Researcher: The target is octanoyltransferase from Eubacteriales: MEIDVVNLGLMDYNKALEIQIGKWQRVANEEERDTLFLVEHPPVITLGVRGKKENILVPEEELEKMGVSVVQVSRGGDVTYHGPGQIVGYPVMNLKHFGRDIHYFVEKIEDTFIKLLKDDYGIDACRGDKTYTGVWVGNDKITAIGIQVKRWTTMHGFAFNVNTDLSHFNWIIPCGLSDRGVTSLQKLTNRKQDMNKLFKRTAEAFCESFGVTPNFVDYNE

The starting minibinder is: EEEEEEEEHEELKKLIVGFFKNEPDIDLDNPENEISIFIDDEFVVFRVEKPSGLVVSAEVKKELIDVDVDDLDDDEIKITKRIVN

Here is the predicted structure of the unmutated complex.
Amino acid sequence: MEIDVVNLGLMDYNKALEIQIGKWQRVANEEERDTLFLVEHPPVITLGVRGKKENILVPEEELEKMGVSVVQVSRGGDVTYHGPGQIVGYPVMNLKHFGRDIHYFVEKIEDTFIKLLKDDYGIDACRGDKTYTGVWVGNDKITAIGIQVKRWTTMHGFAFNVNTDLSHFNWIIPCGLSDRGVTSLQKLTNRKQDMNKLFKRTAEAFCESFGVTPNFVDYNE
Amino acid sequence: EEEEEEEEHEELKKLIVGFFKNEPDIDLDNPENEISIFIDDEFVVFRVEKPSGLVVSAEVKKELIDVDVDDLDDDEIKITKRIVN
């Protein structure tokens, strides 16, 4: 089975959301192939379906002056941050092709990064268990996961901290979990990573985890 | 295609029906109701949206999702209701 992999580059959050919703409709209708979008966003704070504004620690007016958007979105979770250096992935996948198994879907996203981190960096990461979702190194999250499933077709996805400016997480209490931290590949390796290589490697690891073949498609406006 | 969409709805309905059994405003047999499932760090949220704009959500800790709904206490299923435009 083949899926499309589309790197959107650096793209505004709302523009990527429009692309995602359109693809969701066509994938749910079985008119287009399951697709993984990969993207970087300019700085943005998103509030999910459990989003609480009190978990944004900086006044919105000050965020606006810094060029940081705040967007209410229809994804799982509370508040999170996206910005340059973070690989965001939006798998738009019809789960009828994967046994209608939402737990399997989340586990395979977690497996993607656990295997990538181990194989390429020798980093021991773990999945969230029955209590927590995501990819963790100790108590620090390196990949956040927040999804929506509608008509058995997924939207939203994961955010993998590669070269992310982790100080920007001080603007929020991530996912409402004040007793846990965040980390990145740059922090763990003490080296800035090649984002282009990591975009490709993330796509490869994702497709390997799901047992699918990537069809790399260029994004054209 | 309409039969396939009803099958999709029925399969999602089976996942969520127990969490909404005491909610008279929701008719899960009505395929015009939109069912969404959200997954985040600690919670699963089941959402039903009616064409009227009424949204009813059931929030359950992930660790409790496999527990028989009849064995869950009232405070282990958080119900919220809102109207969207």

Modeller: All structures and outcomes here are computational estimates, not measurements.

Researcher: The first mutant changes binder phenylalanine 38 to leucine, isoleucine 39 to lysine and glutamate 42 to tryptophan. The originals touch target Arg75, Val106 and Tyr132, respectively. Is it an improvement?

Modeller: No, it's a large predicted step backward, with no reliable bound structure. Lysine may suit the hydrophobic patch around target Val106 poorly, though the replacements aren't separated.

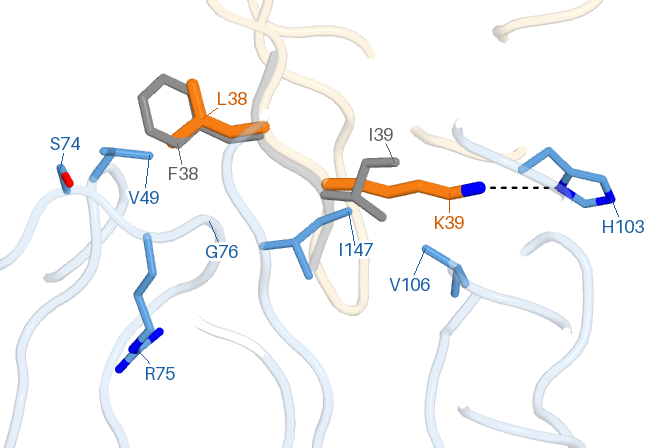
Binder phenylalanine 38 to leucine and isoleucine 39 to lysine (old gray, new orange), with target Arg75 and Val106 (blue). Only one of the repeated predictions is pictured each time, with dashes for its possible hydrogen bonds; the discussion ignores those that don't recur across predictions.

Researcher: Next come glutamate 7 to histidine, lysine 62 to tyrosine and glutamate 63 to glycine. Binder Glu7 grazes target Arg100; the others hydrogen-bond to the target's 129–133 loop. Improvement or regression against the parent sequence, our best so far?

Modeller: Neither; it's predicted to be on par. Binder Tyr62 rests against target His103 and Thr133, perhaps offsetting the lost hydrogen bonds.

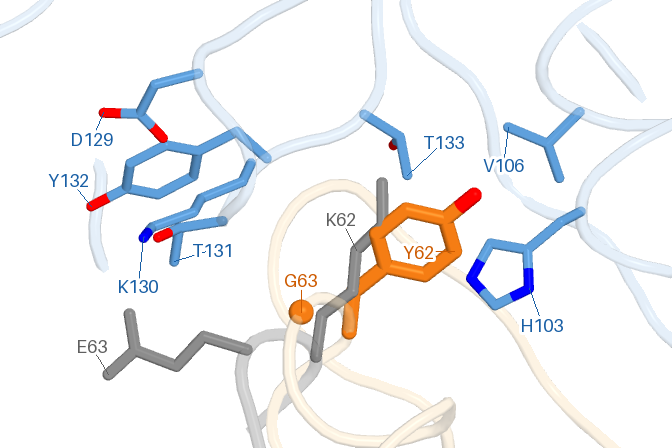
Lysine 62 to tyrosine and glutamate 63 to glycine, with target His103 and Thr133.

Researcher: What happens with glutamate 8 to glutamine, isoleucine 37 to tyrosine and lysine 62 to tyrosine? Binder Glu8 forms salt bridges with target Lys96 and Arg151, Ile37 touches target Ile102, and Lys62 holds that loop.

Modeller: Predicted binding deteriorates sharply. Binder Gln8 loses both bridges, while Tyr37 keeps its backbone pairing. Tyr62 is tolerated in the previous mutant, so suspicion falls on the other two.

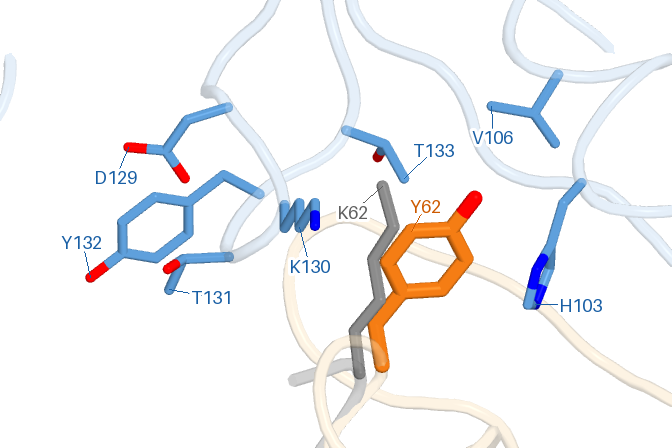
Lysine 62 to tyrosine, with target His103 and Thr133.

Researcher: Do phenylalanine 38 to tyrosine, aspartate 40 to lysine and glutamate 63 to tyrosine make a better binder? The originals contact target Gln148, Arg50 and Thr131, respectively.

Modeller: No, a far poorer one is predicted. Binder Lys40 loses the salt bridge to target Arg50 and sits near target Arg75, suggesting charge repulsion.

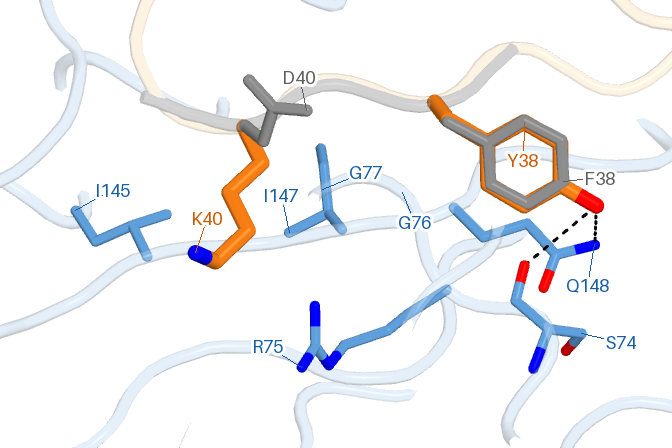
Phenylalanine 38 to tyrosine and aspartate 40 to lysine, with target Arg75 and Gln148.

Researcher: What happens to affinity with isoleucine 37 to tyrosine, aspartate 41 to tyrosine and phenylalanine 43 to glutamine? In order, they start against target Ile102, Lys141 and Arg50.

Modeller: Computed affinity falls steeply. Binder Tyr41 reaches target Trp136 but lacks the Lys141 salt bridge, and binder Gln43 only brushes target Arg50. Either loss, or the bulk at 37, could matter.

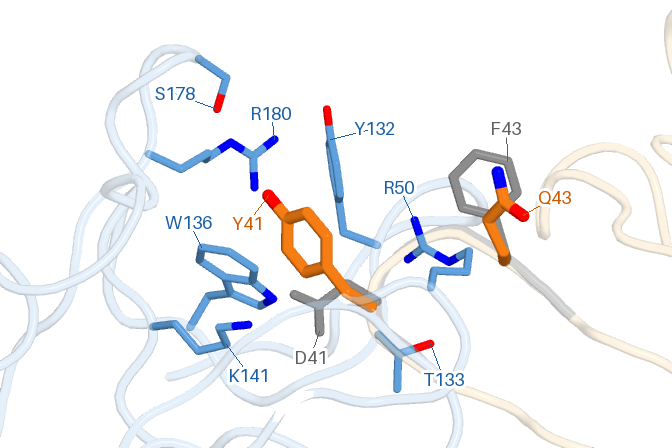
Aspartate 41 to tyrosine and phenylalanine 43 to glutamine, with target Arg50 and Lys141.

Researcher: Take glutamate 4 to proline, leucine 15 to glutamate and glutamate 63 to methionine, at positions touching target Lys96, Trp152 and Thr131. Is that an improvement?

Modeller: No, it's modelled as on par. Binder Pro4 loses contact, but Glu15 still meets target Trp152, and Met63 keeps a backbone bond to target Lys130. The old side chains seem dispensable.

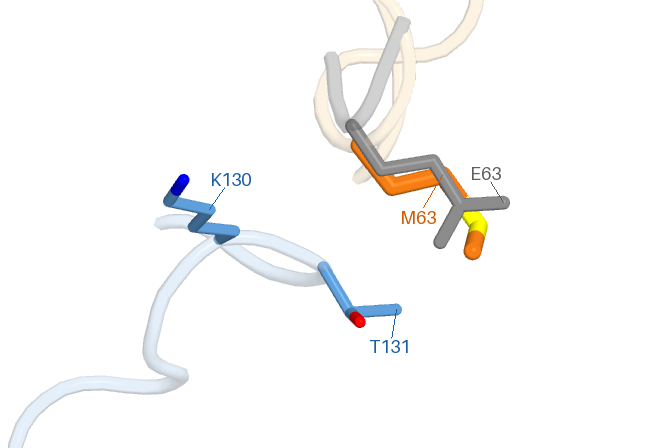
Glutamate 63 to methionine, with target Lys130 and Thr131.

Researcher: Now asparagine 33 to tryptophan, aspartate 40 to glutamate and aspartate 41 to glutamate. Binder Asn33 has no stable contact; the acids pair with target Arg50 and Lys141. Improvement or regression?

Modeller: A predicted improvement, and this becomes the parent sequence. Both salt bridges persist, and binder Glu41 adds packing against target Trp136 and Lys141. Binder Trp33 finds no partner, so the longer acids plausibly help, though neither is isolated.

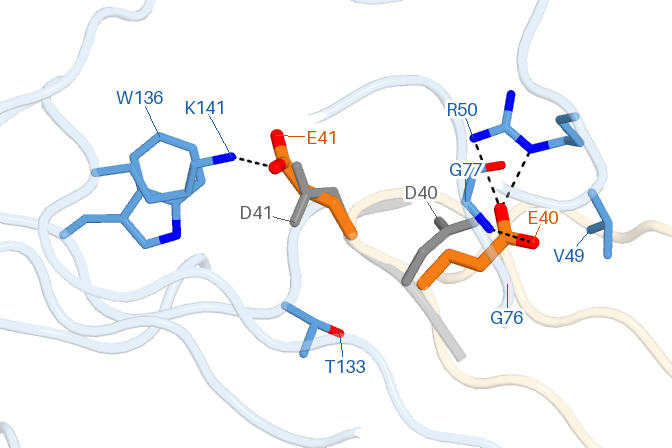
Aspartates 40 and 41 to glutamate, with target Arg50, Trp136 and Lys141.

Researcher: What happens with glutamate 6 to lysine, glutamate 8 to aspartate and isoleucine 39 to valine? The first has no lasting contact, the second bridges target Lys96 and Arg151, and the third touches target Ile102, Val106 and Ile147.

Modeller: Binding is expected to stay level. Binder Asp8 keeps target Lys96, binder Glu5 picks up target Arg151, and Val39 gives up only target Ile102. Preserving the chemistry apparently suffices.

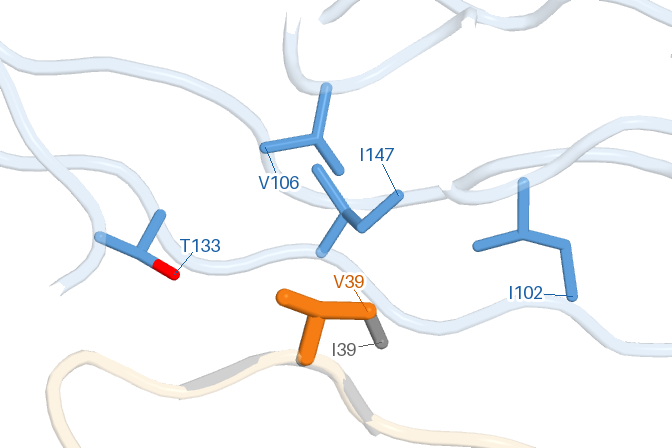
Isoleucine 39 to valine, with target Ile102, Val106 and Ile147.

Researcher: Is the binder better with glutamate 40 to histidine, phenylalanine 43 to tyrosine and glutamate 63 to leucine? The first two contact target Arg50, the third target Lys130 and Thr131.

Modeller: No, it's predicted to be poorer. Binder His40 still lies against target Gly76 and Gly77 but loses the salt bridge and hydrogen bonds, a likely cost.

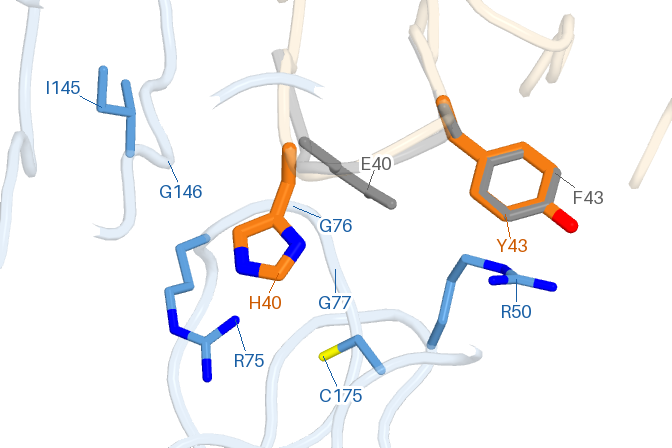
Glutamate 40 to histidine and phenylalanine 43 to tyrosine, with target Arg50 and Gly77.

Researcher: How does affinity respond to isoleucine 37 to asparagine, lysine 62 to arginine and glutamate 63 to aspartate? Binder Ile37 meets target Ile102 and Val149; the others hold the target loop around Thr131.

Modeller: Predicted affinity drops greatly, and no dependable binding arrangement emerges. A polar residue beside target Ile102 may contribute, but there are no contacts to confirm it.

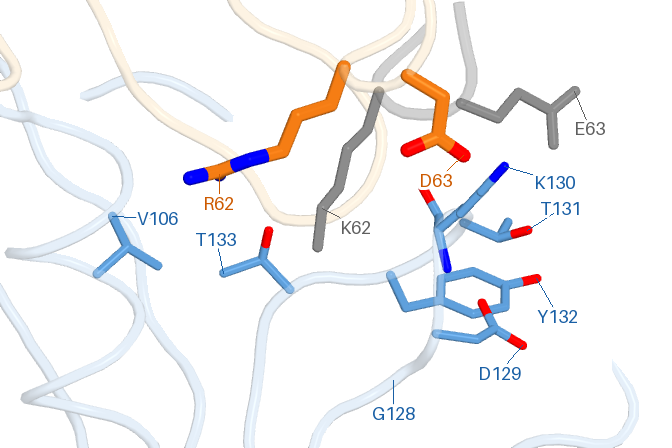
Lysine 62 to arginine and glutamate 63 to aspartate, overlaid on the parent's pose, with target Lys130 and Thr131.

Researcher: Consider leucine 12 to serine, glutamate 40 to methionine and glutamate 63 to phenylalanine, where the originals touch target Trp152, Arg50 and Lys130. An improvement?

Modeller: No, a large computed step backward. Binder Met40 touches target Arg50 without pairing charges, and Phe63 loses its hydrogen bonds. The missing acid at 40 is again a suspect.

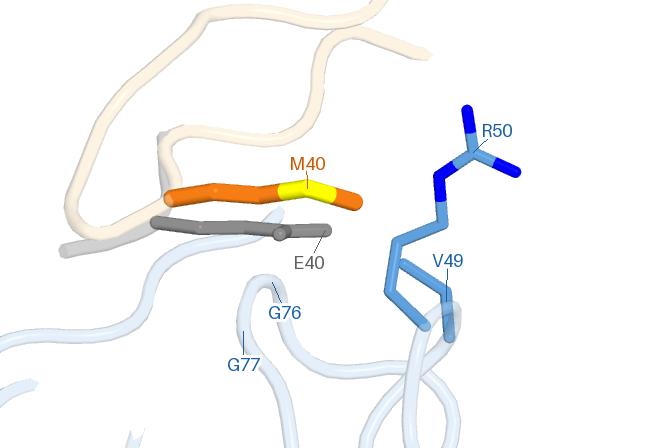
Glutamate 40 to methionine, with target Arg50 and Gly77.

Researcher: Next are glutamate 8 to isoleucine, glutamate 34 to tryptophan and glutamate 41 to isoleucine. These acids pair with target Lys96, Lys150 and Lys141. Improvement or regression?

Modeller: A predicted regression. Binder Ile8 disengages, while Trp34 and Ile41 lean on target Lys150 and Tyr132. That packing probably cannot replace the salt bridges.

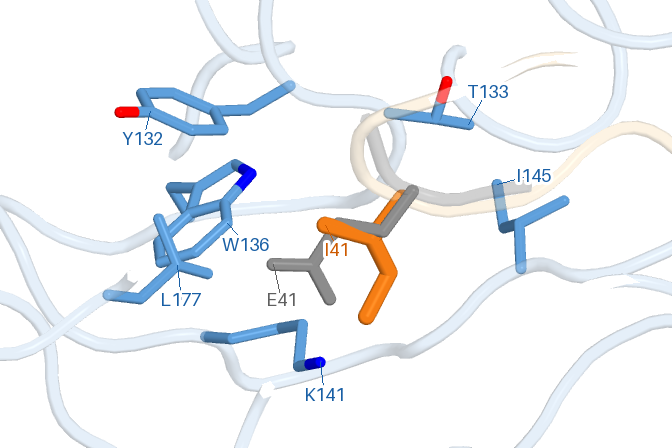
Glutamate 41 to isoleucine, with target Tyr132 and Lys141.

Researcher: What happens with glutamate 4 to leucine, glutamate 41 to aspartate and lysine 62 to proline? The originals contact target Lys96, Lys141 and Thr133, respectively.

Modeller: Modelled binding deteriorates. Binder Asp41 keeps its salt bridge, but Leu4 loses contact and Pro62 lacks lysine's hydrogen bonds. The binder also shifts position, making blame hard to assign.

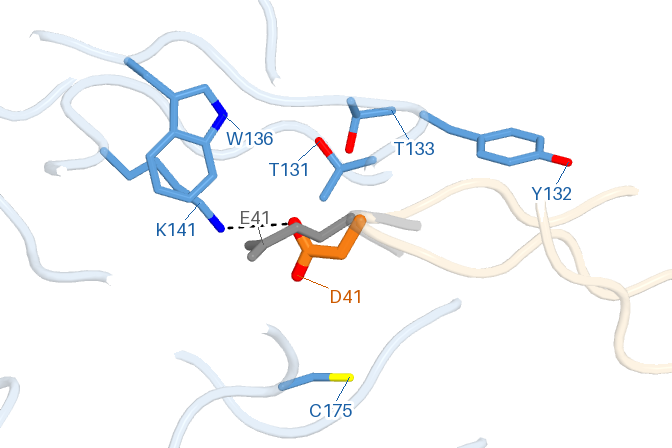
Glutamate 41 to aspartate, with target Tyr132 and Lys141.

Researcher: Do glutamate 8 to glutamine, glutamate 11 to tryptophan and phenylalanine 38 to tyrosine give a better binder? Both acids touch target Trp152, and the ring touches target Gln148.

Modeller: No, the prediction is poorer. Binder Tyr38 gains a hydrogen bond to target Gln148, but Gln8 and Trp11 lose their contacts, probably loosening the binder's helix from the target.

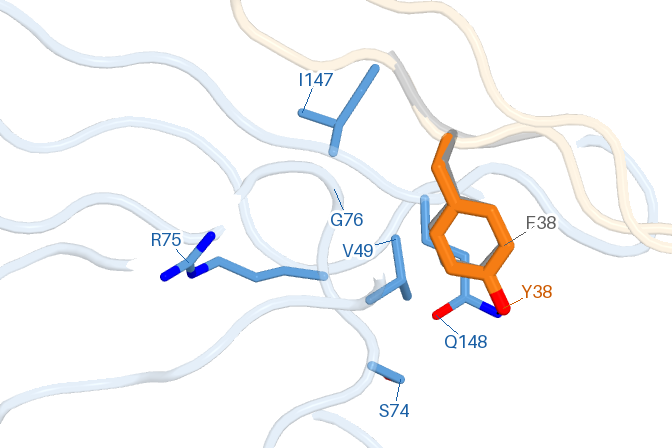
Phenylalanine 38 to tyrosine, with target Arg75 and Gln148.

Researcher: What about affinity with glutamate 4 to lysine, phenylalanine 19 to tyrosine and isoleucine 39 to valine? Binder Glu4 pairs with target Lys96 but lies near target Glu30, Phe19 has no regular partner, and Ile39 sits on the hydrophobic patch.

Modeller: Predicted affinity rises, making this the parent sequence. Binder Lys4 forms a salt bridge with target Glu30, Tyr19 stays unengaged, and Val39 packs as in the earlier, neutral mutant. Turning repulsion into attraction is a plausible reason, though untested alone.

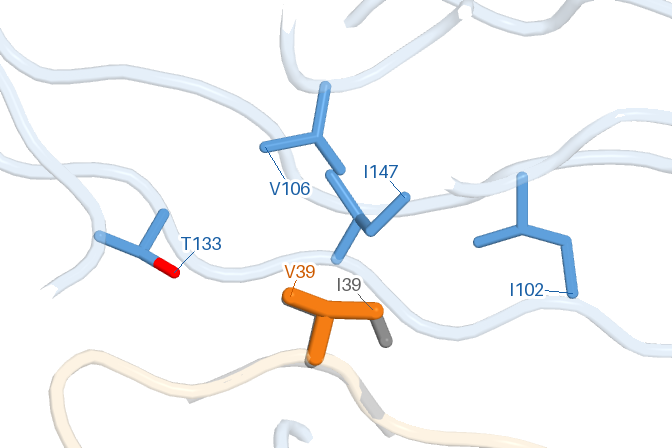
Isoleucine 39 to valine, with target Val106 and Ile147.

Researcher: Are glutamate 8 to aspartate, aspartate 25 to glutamate and proline 31 to tyrosine an improvement? Only the first consistently contacts the target, at Lys96, Arg151 and Trp152.

Modeller: No, they're computed to be on par. Binder Asp8 keeps both salt bridges and the others remain unengaged, which likely explains it.

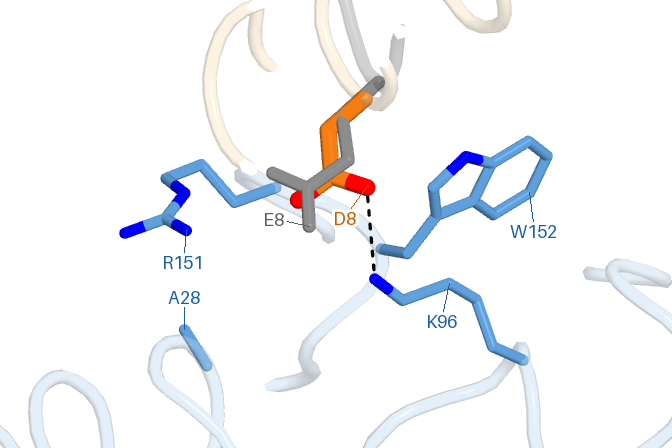
Glutamate 8 to aspartate, with target Lys96, Arg151 and Trp152.

Researcher: Which design is best overall?

Modeller: The one carrying Lys4, Tyr19, Trp33, Val39, Glu40 and Glu41, predicted to bind far better than the start: EEEKEEEEHEELKKLIVGYFKNEPDIDLDNPEWEISIFVEEEFVVFRVEKPSGLVVSAEVKKELIDVDVDDLDDDEIKITKRIVN

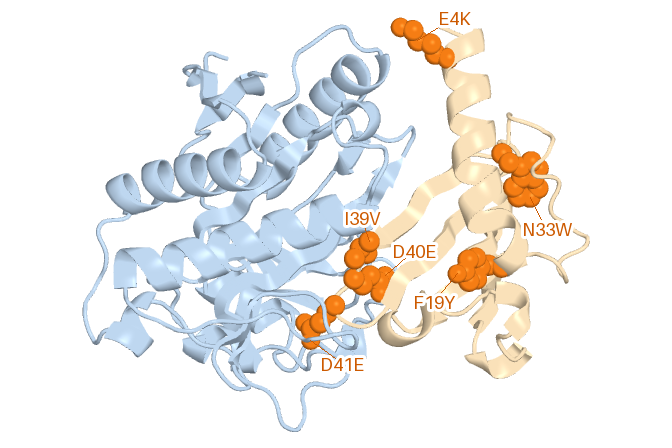
The final complex, with the target pale blue, the binder pale orange and the replaced side chains as orange spheres.

Researcher: What does this target want from a binder?

Modeller: The predictions favor a hydrophobic binder strand, with Ile37, Phe38 and isoleucine or valine at 39, paired with the backbone of target Ile147 and Val149. They favor acids at binder 40 and 41, apparently best as glutamates, facing target Arg50 and Lys141. On the binder's helix, they favor either acid at 8 for target Lys96 and Arg151, packing around target Trp152, and probably lysine at 4 for target Glu30. Binder positions 62 and 63 tolerate some change.

They argue against removing the acids at binder 8, 40 or 41, placing tyrosine or asparagine at 37, or putting lysine at 39, although each warning comes from mutants carrying several replacements.